Designing a minibinder against a bacterial amidase

The starting design is a 63-residue minibinder whose two helices, joined by a loop, lie against a bacterial N-acetylmuramoyl-L-alanine amidase.

Target sequence: MREIRKIIIHCTDSQWGNVEIIDRWHKERGWDGVGYHYLILNSYPTYRSLKDRRPEPENDGLIKEGRDLEKIGAHCRGHNLDSIGIALVGVNTFSKAQIYSLQKLIKVLLKQFHLSINNVYGHYEFDNRKSCPNLDMEWFREMLNF

Starting design: MKDENLTIKERIKKVIKSSRETIKKNYDILEKGVFMKPNKEGFEKYKDELKKIFKKDEKEEEN

Computed backbone of the complex, before any changes:
Amino acid sequence: MREIRKIIIHCTDSQWGNVEIIDRWHKERGWDGVGYHYLILNSYPTYRSLKDRRPEPENDGLIKEGRDLEKIGAHCRGHNLDSIGIALVGVNTFSKAQIYSLQKLIKVLLKQFHLSINNVYGHYEFDNRKSCPNLDMEWFREMLNF
Amino acid sequence: MKDENLTIKERIKKVIKSSRETIKKNYDILEKGVFMKPNKEGFEKYKDELKKIFKKDEKEEEN
Repeated sequence: MREIRKIIIHCTDSQWGNVEIIDRWHKERGWDGVGYHYLILNSYPTYRSLKDRRPEPENDGLIKEGRDLEKIGAHCRGHNLDSIGIALVGVNTFSKAQIYSLQKLIKVLLKQFHLSINNVYGHYEFDNRKSCPNLDMEWFREMLNF
Repeated sequence: MKDENLTIKERIKKVIKSSRETIKKNYDILEKGVFMKPNKEGFEKYKDELKKIFKKDEKEEEN
């Protein structure tokens, strides 16, 4: 197992999504498919669900596996070798279910890899030209303390 | 030894299933009404609700 030193949080910058479409979009950018290790869905897993305004609440907060955890991700330049990438489907608004699932997943990963909440970052904390994941990481890390 | 050896992949699959079950059980709290705003005001408003869900979840798992 590669040495994991940090967890990096992203958003997909899309109002809908699933692992298959993220894999396709990343391939279209020239990447080797989905660059995140985990994806946390919202209520719009497909383009049609968003277009037709027919949310699928059973998908809200669902954790999907992306790239194999043992493989180096493609989600944060300069930081892929020693990190786990987790993406929330969304732009700048996320559901309570998505935040719950994100926290639950992170807590297990912190325990598994002997990390602390100070090793959890938002993408923007490594690239100050970005706002991704549009999640206030100071307050998010405080929520992990409970 | 053979029956209790969980890999990290197996542990993650358990978390995925458990998270889904907890969301379904608490759907009225976690789904109802709003997307959570990812800023200070939004987190403070929902912080106590999320804490309650996490404490219930830990109690039911009984470490």

In the binder's first helix, I12, V15, I16 and I23 meet a largely nonpolar surface that includes the target's Y38, I63, A97 and V108. The loop pairs its backbone with the target's F94. The second helix places F43 by the target's W139 and M143, and I53 and F54 by the target's Y100. All structures and binding effects here are computed, not measured, and may be mistaken. Each variant is compared with the parent, the best design so far, and residues belong to the binder unless assigned to the target.

K51R is predicted to leave binding about the same. Lysine and arginine both rest against the target's F146, as suits two long, positively charged side chains with nonpolar stems. The starting design remains the parent.

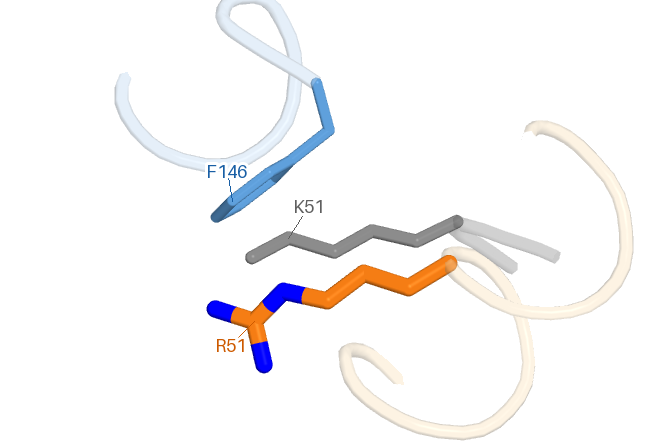
K51R beside the target's F146, with the old side chain in gray, the new one in orange and target residues in blue. These views use one predicted model apiece and draw its polar contacts as dashes; the description keeps to bonds found in a majority of the models.

Y46R is also expected to make little difference. The tyrosine in the second helix lies against the target's K96, whereas arginine finds no lasting partner. L50 also loses the target's M143, while T22 gains a hydrogen bond to the target's Y100. In this parent, the tyrosine's contact seems dispensable.

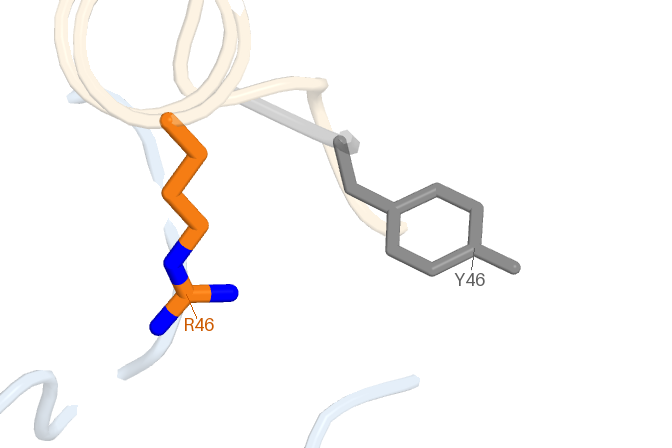
Y46R, with the old binder superimposed on the new pose and no target residue near enough to show.

With K9Y, predicted binding is essentially unchanged. This first-helix position trades a salt bridge to the target's D68 for a hydrogen bond to the same residue and contact with the target's M1. The new interactions may simply offset the old one.

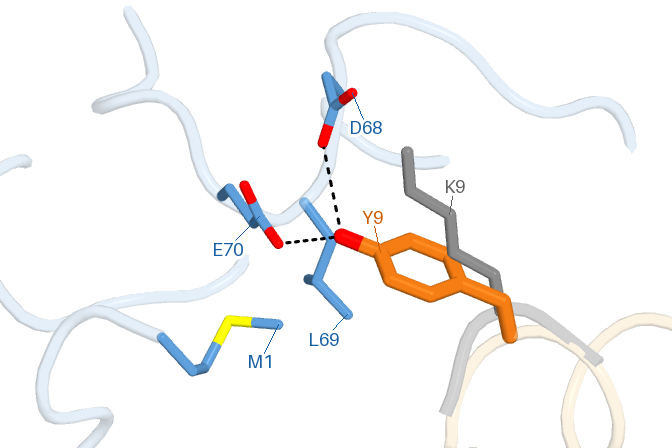
K9Y with the target's M1, D68, L69 and E70.

V15I is expected to bind about as well as the parent. Both branched, nonpolar side chains sit against the target's K104 and V108. There is apparently room for another carbon, but it reaches no new partner.

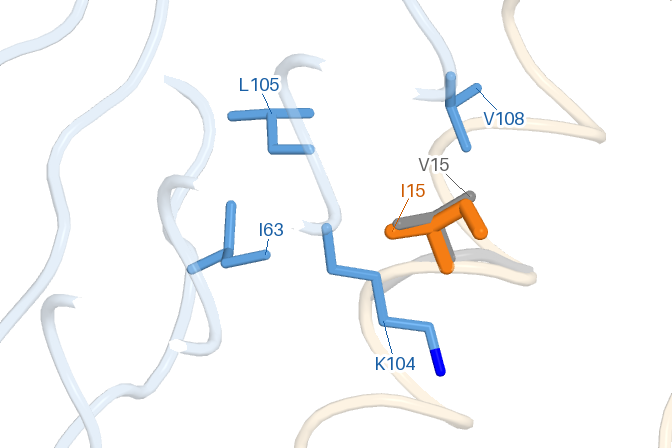
V15I among the target's I63, K104, L105 and V108.

V15H is predicted to impair binding. Histidine keeps contact with the target's V108 but loses the target's K104. Nearby, S18 and S19 lose their hydrogen bonds to the target's K104 and S101. Since valine and isoleucine both serve, a polar ring probably fits this nonpolar site poorly and unsettles the helix around it.

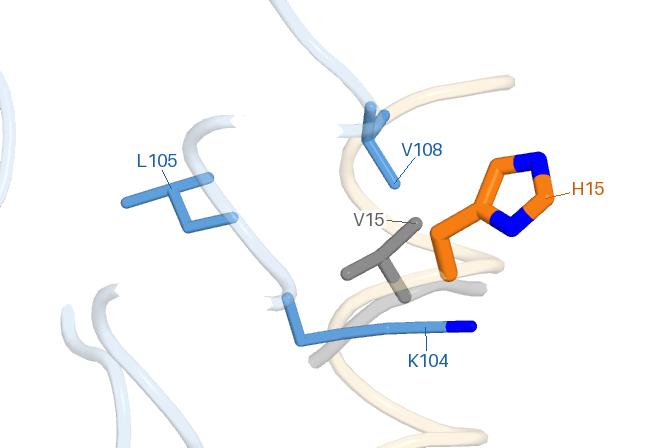
V15H beside the target's K104, L105 and V108.

G33P is expected to be a stronger binder. The loop glycine has no stable contact with the target, and proline only brushes the target's stretch from T93 to K96. Its neighbors change more: V34 gains a backbone hydrogen bond with the target's F94, and K32 settles against the target's K96, although F35 loses its contact with the target's F94. Proline restricts a backbone that glycine leaves flexible, so it may hold the loop in a shape that suits this surface. G33P becomes the parent.

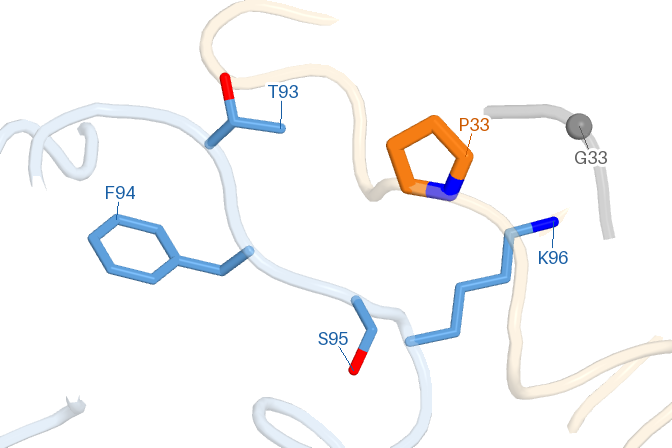
G33P near the target's T93, F94, S95 and K96, with the old binder superimposed on the new pose.

R20K has no appreciable predicted effect on binding. In the first helix, lysine keeps the positive charge and only grazes the target's L62. Close contact with that leucine appears to matter little.

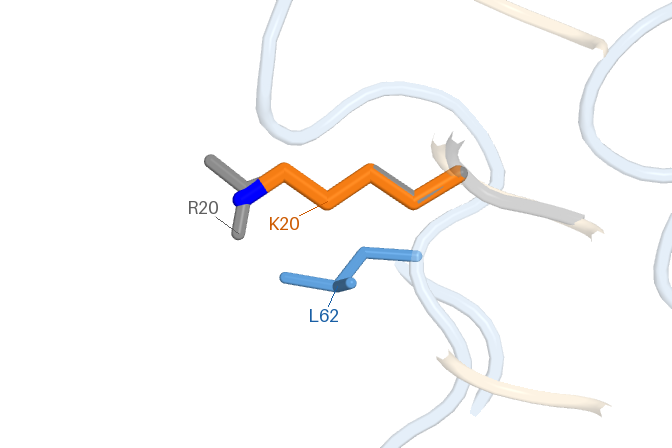
R20K next to the target's L62.

P38L+E49Q is expected to match the parent. In the loop, leucine gives up the proline's contact with the target's W139. In the second helix, glutamine replaces a salt bridge to the target's K96 with a hydrogen bond, so a neutral amide can still engage that lysine. The pair is tolerated, though the separate effects are unknown.

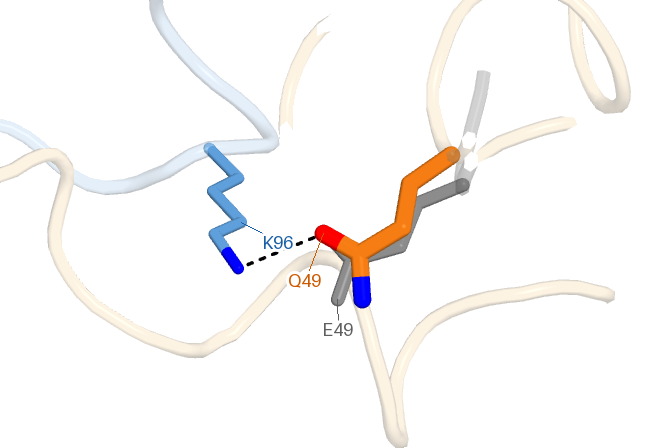
E49Q and the target's K96.

For Y46H+F54H, predicted binding again holds level. In this parent, Y46 touches the target's K96, W139 and M143 and hydrogen-bonds to the target's Q103; histidine retains only the lysine contact. H54, meanwhile, keeps the target's Y100, reaches the target's K104 and F146, and forms its own hydrogen bond to the target's Q103. Gains at one position may balance losses at the other.

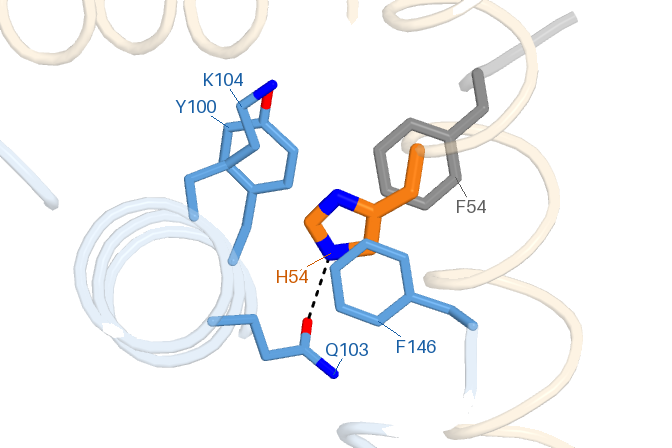
F54H among the target's Y100, Q103, K104 and F146.

F35P+Y46F is predicted to improve binding greatly. F35 has no persistent target contact in the parent, and its replacement lightly touches the target's K96 and W139. Removing the hydroxyl at 46 costs the hydrogen bond to the target's Q103 and the contact with the target's W139, but the ring now meets the target's I99 as well as K96 and M143. Elsewhere, K37 reaches the target's D136 and L30 the target's Y100. A stiffer loop and a better-seated nonpolar ring are both plausible causes, and this variant cannot separate them. Both mutations join G33P in the new parent.

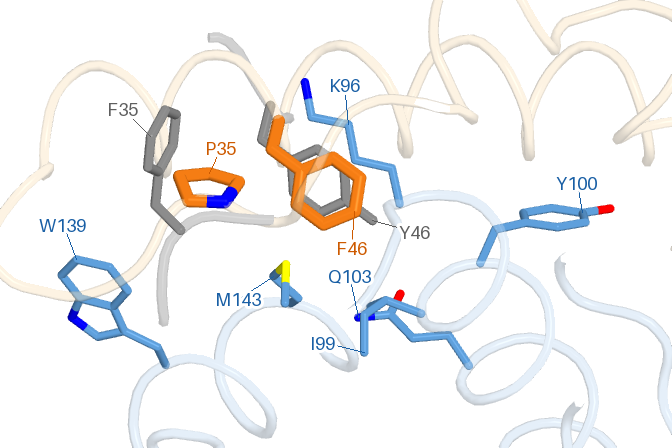
Y46F and F35P with the target's K96, I99, Y100, Q103, W139 and M143.

S19A+V34L is expected to be neither stronger nor weaker than this parent. Serine in the first helix only skims the target, while alanine sits against the target's K104. In the loop, leucine keeps the backbone hydrogen bond to the target's F94 and contact with the target's I99, but loses the target's K96.

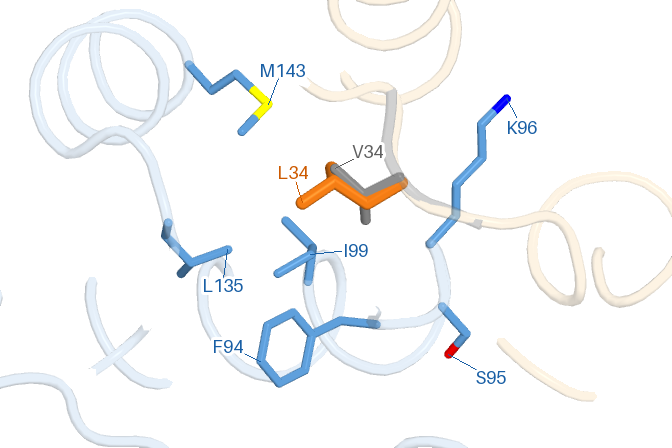
V34L, from the double mutant, beside the target's F94, K96, I99 and M143.

V34L alone likewise leaves predicted binding where it is. The same contacts with the target's F94 and I99 survive. A backbone hydrogen bond needs no particular side chain, and either aliphatic residue can cover the isoleucine, which may explain the tolerance.

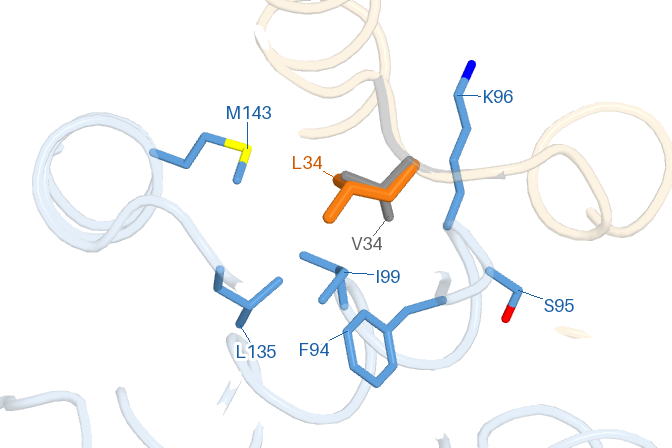
V34L alone beside the target's F94, K96, I99 and M143.

F43R is predicted to be roughly neutral for binding. The phenylalanine in the second helix contacts the target's W139, E142 and M143. Arginine keeps the tryptophan and forms a salt bridge with the target's D136. With an aromatic ring and an acid close together, this patch seems able to accept either chemistry.

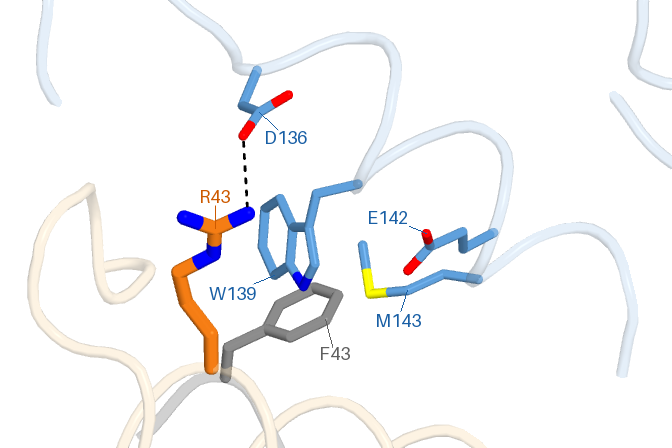
F43R with the target's D136, W139, E142 and M143.

R20K+E31S is expected to bind much as the parent does. Here R20 hydrogen-bonds to the backbone of the target's E58, whereas lysine lies against the target's L62. At the end of the first helix, glutamate and serine alike make only glancing contact with the target's D60 and S95. Neither original side chain looks essential.

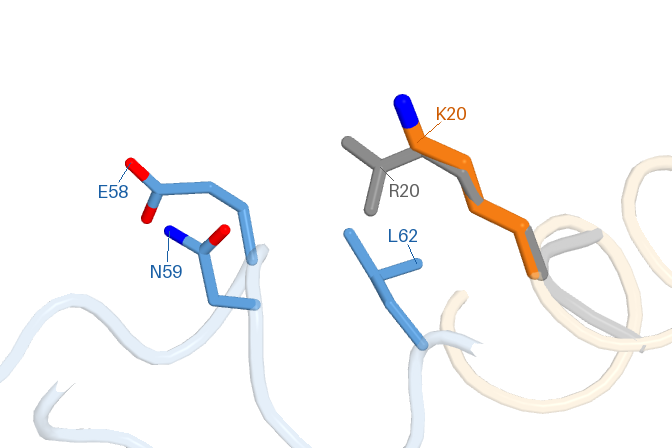
R20K near the target's E58, N59 and L62.

F46R is expected to be a much weaker binder. Phenylalanine nestles among the target's K96, I99 and M143, and arginine holds on to none of them. The contacts of L30 with the target's Y100 and K37 with the target's D136 also disappear. A positive charge is a poor match for nonpolar side chains beside a lysine. Arginine is tolerated here in the starting design, perhaps because the tyrosine there contributes little, while the present parent relies on its ring. The cost of a mutation depends on what it replaces and on its surroundings.

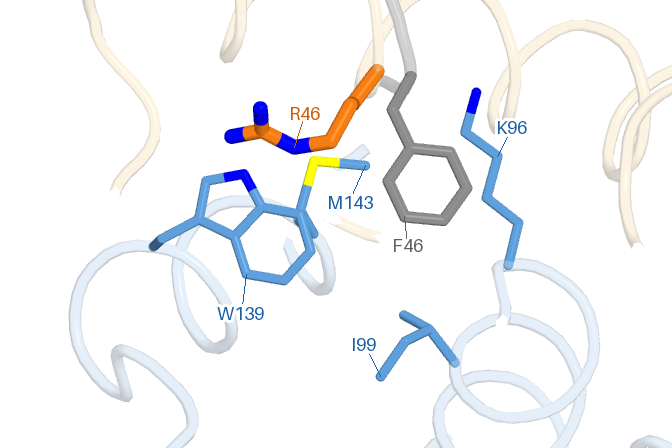
F46R with the target's K96, I99, W139 and M143.

S19A by itself produces no notable change in predicted binding. As in the double mutant, alanine meets the target's K104, replacing the serine's faint contacts with the target's I63, Y100, S101 and K104. The hydroxyl appears unnecessary in this parent.

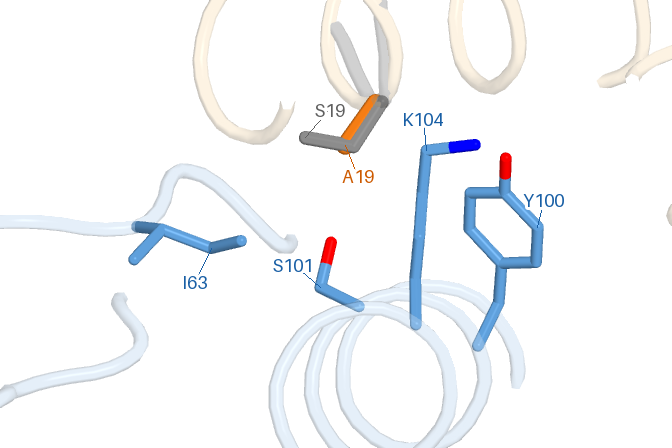
S19A among the target's I63, Y100, S101 and K104.

N39L is predicted to impair binding severely. Asparagine only grazes the target's W139, leucine has no regular partner, and farther along F54 loses the target's F146. These changes hardly explain so large an effect. Position 39 immediately precedes the second helix, where asparagine often caps a helix by hydrogen-bonding to its backbone. Leucine cannot do that, so the damage may lie in the binder's own structure.

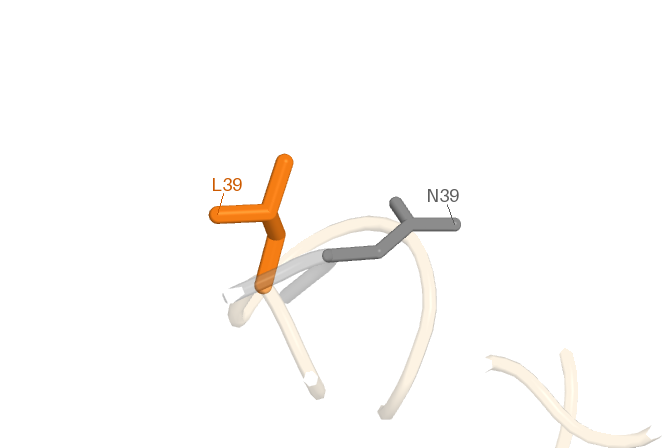
N39L, with no target residue near enough to show.

I29V is expected to be a weaker binder. Both residues, late in the first helix, make only marginal contact with the target's K96, so the interface offers no explanation. The missing carbon may matter for packing within the binder.

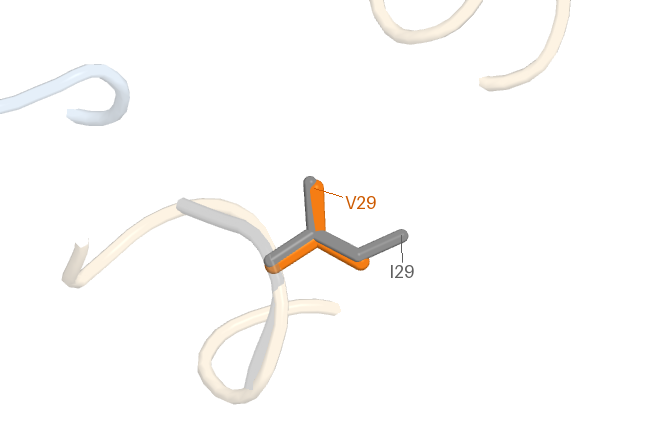
I29V, with no target residue within drawing range.

Y27E leaves predicted binding largely unaltered. The first-helix tyrosine lies against the target's P57 and hydrogen-bonds to the target's D60, while glutamate makes no sustained contact. An acid would be unlikely to pair with that aspartate, yet losing these interactions seems to cost little.

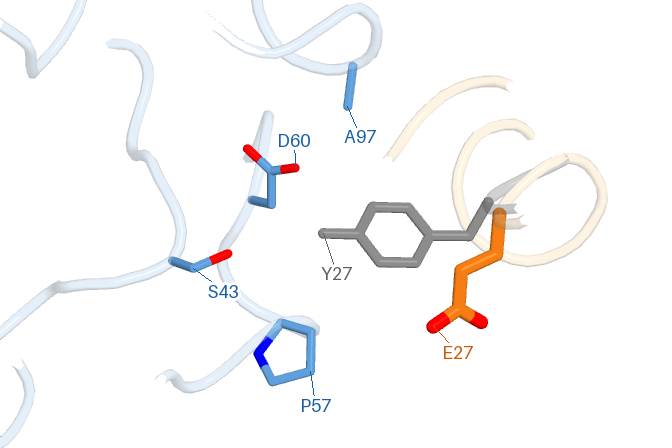
Y27E near the target's S43, P57, D60 and A97.

The best design overall is G33P+F35P+Y46F. It is expected to be a far stronger binder than the starting design, and its interface is modelled with confidence.

Final design: MKDENLTIKERIKKVIKSSRETIKKNYDILEKPVPMKPNKEGFEKFKDELKKIFKKDEKEEEN

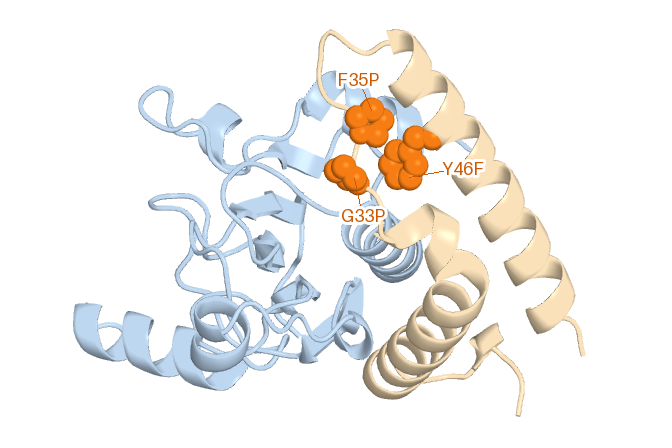
The final complex, with the target in pale blue, the binder in pale orange and the side chains that differ from the start as orange spheres.

Against this target, the predictions favor nonpolar contacts from both helices and a constrained loop between them. Position 15 suits valine or isoleucine against the target's K104 and V108. Position 46 suits phenylalanine among the target's K96, I99 and M143, although its gain appears only together with proline at 35. Proline at 33 is favored in its own right, next to an aliphatic residue at 34 whose backbone pairs with the target's F94. The modelled interface also rests on I12, I16, I23, L30, L50 and I53, and on a salt bridge from D57 to the target's K104, none of which is tested by mutation.

The predictions allow more freedom at 9, 19, 20, 27, 43 and 51, where the substitutions tried change little. They argue against histidine at 15 and against replacing F46 with arginine. They also favor keeping I29 and N39, which scarcely meet the target but may help the binder hold its shape.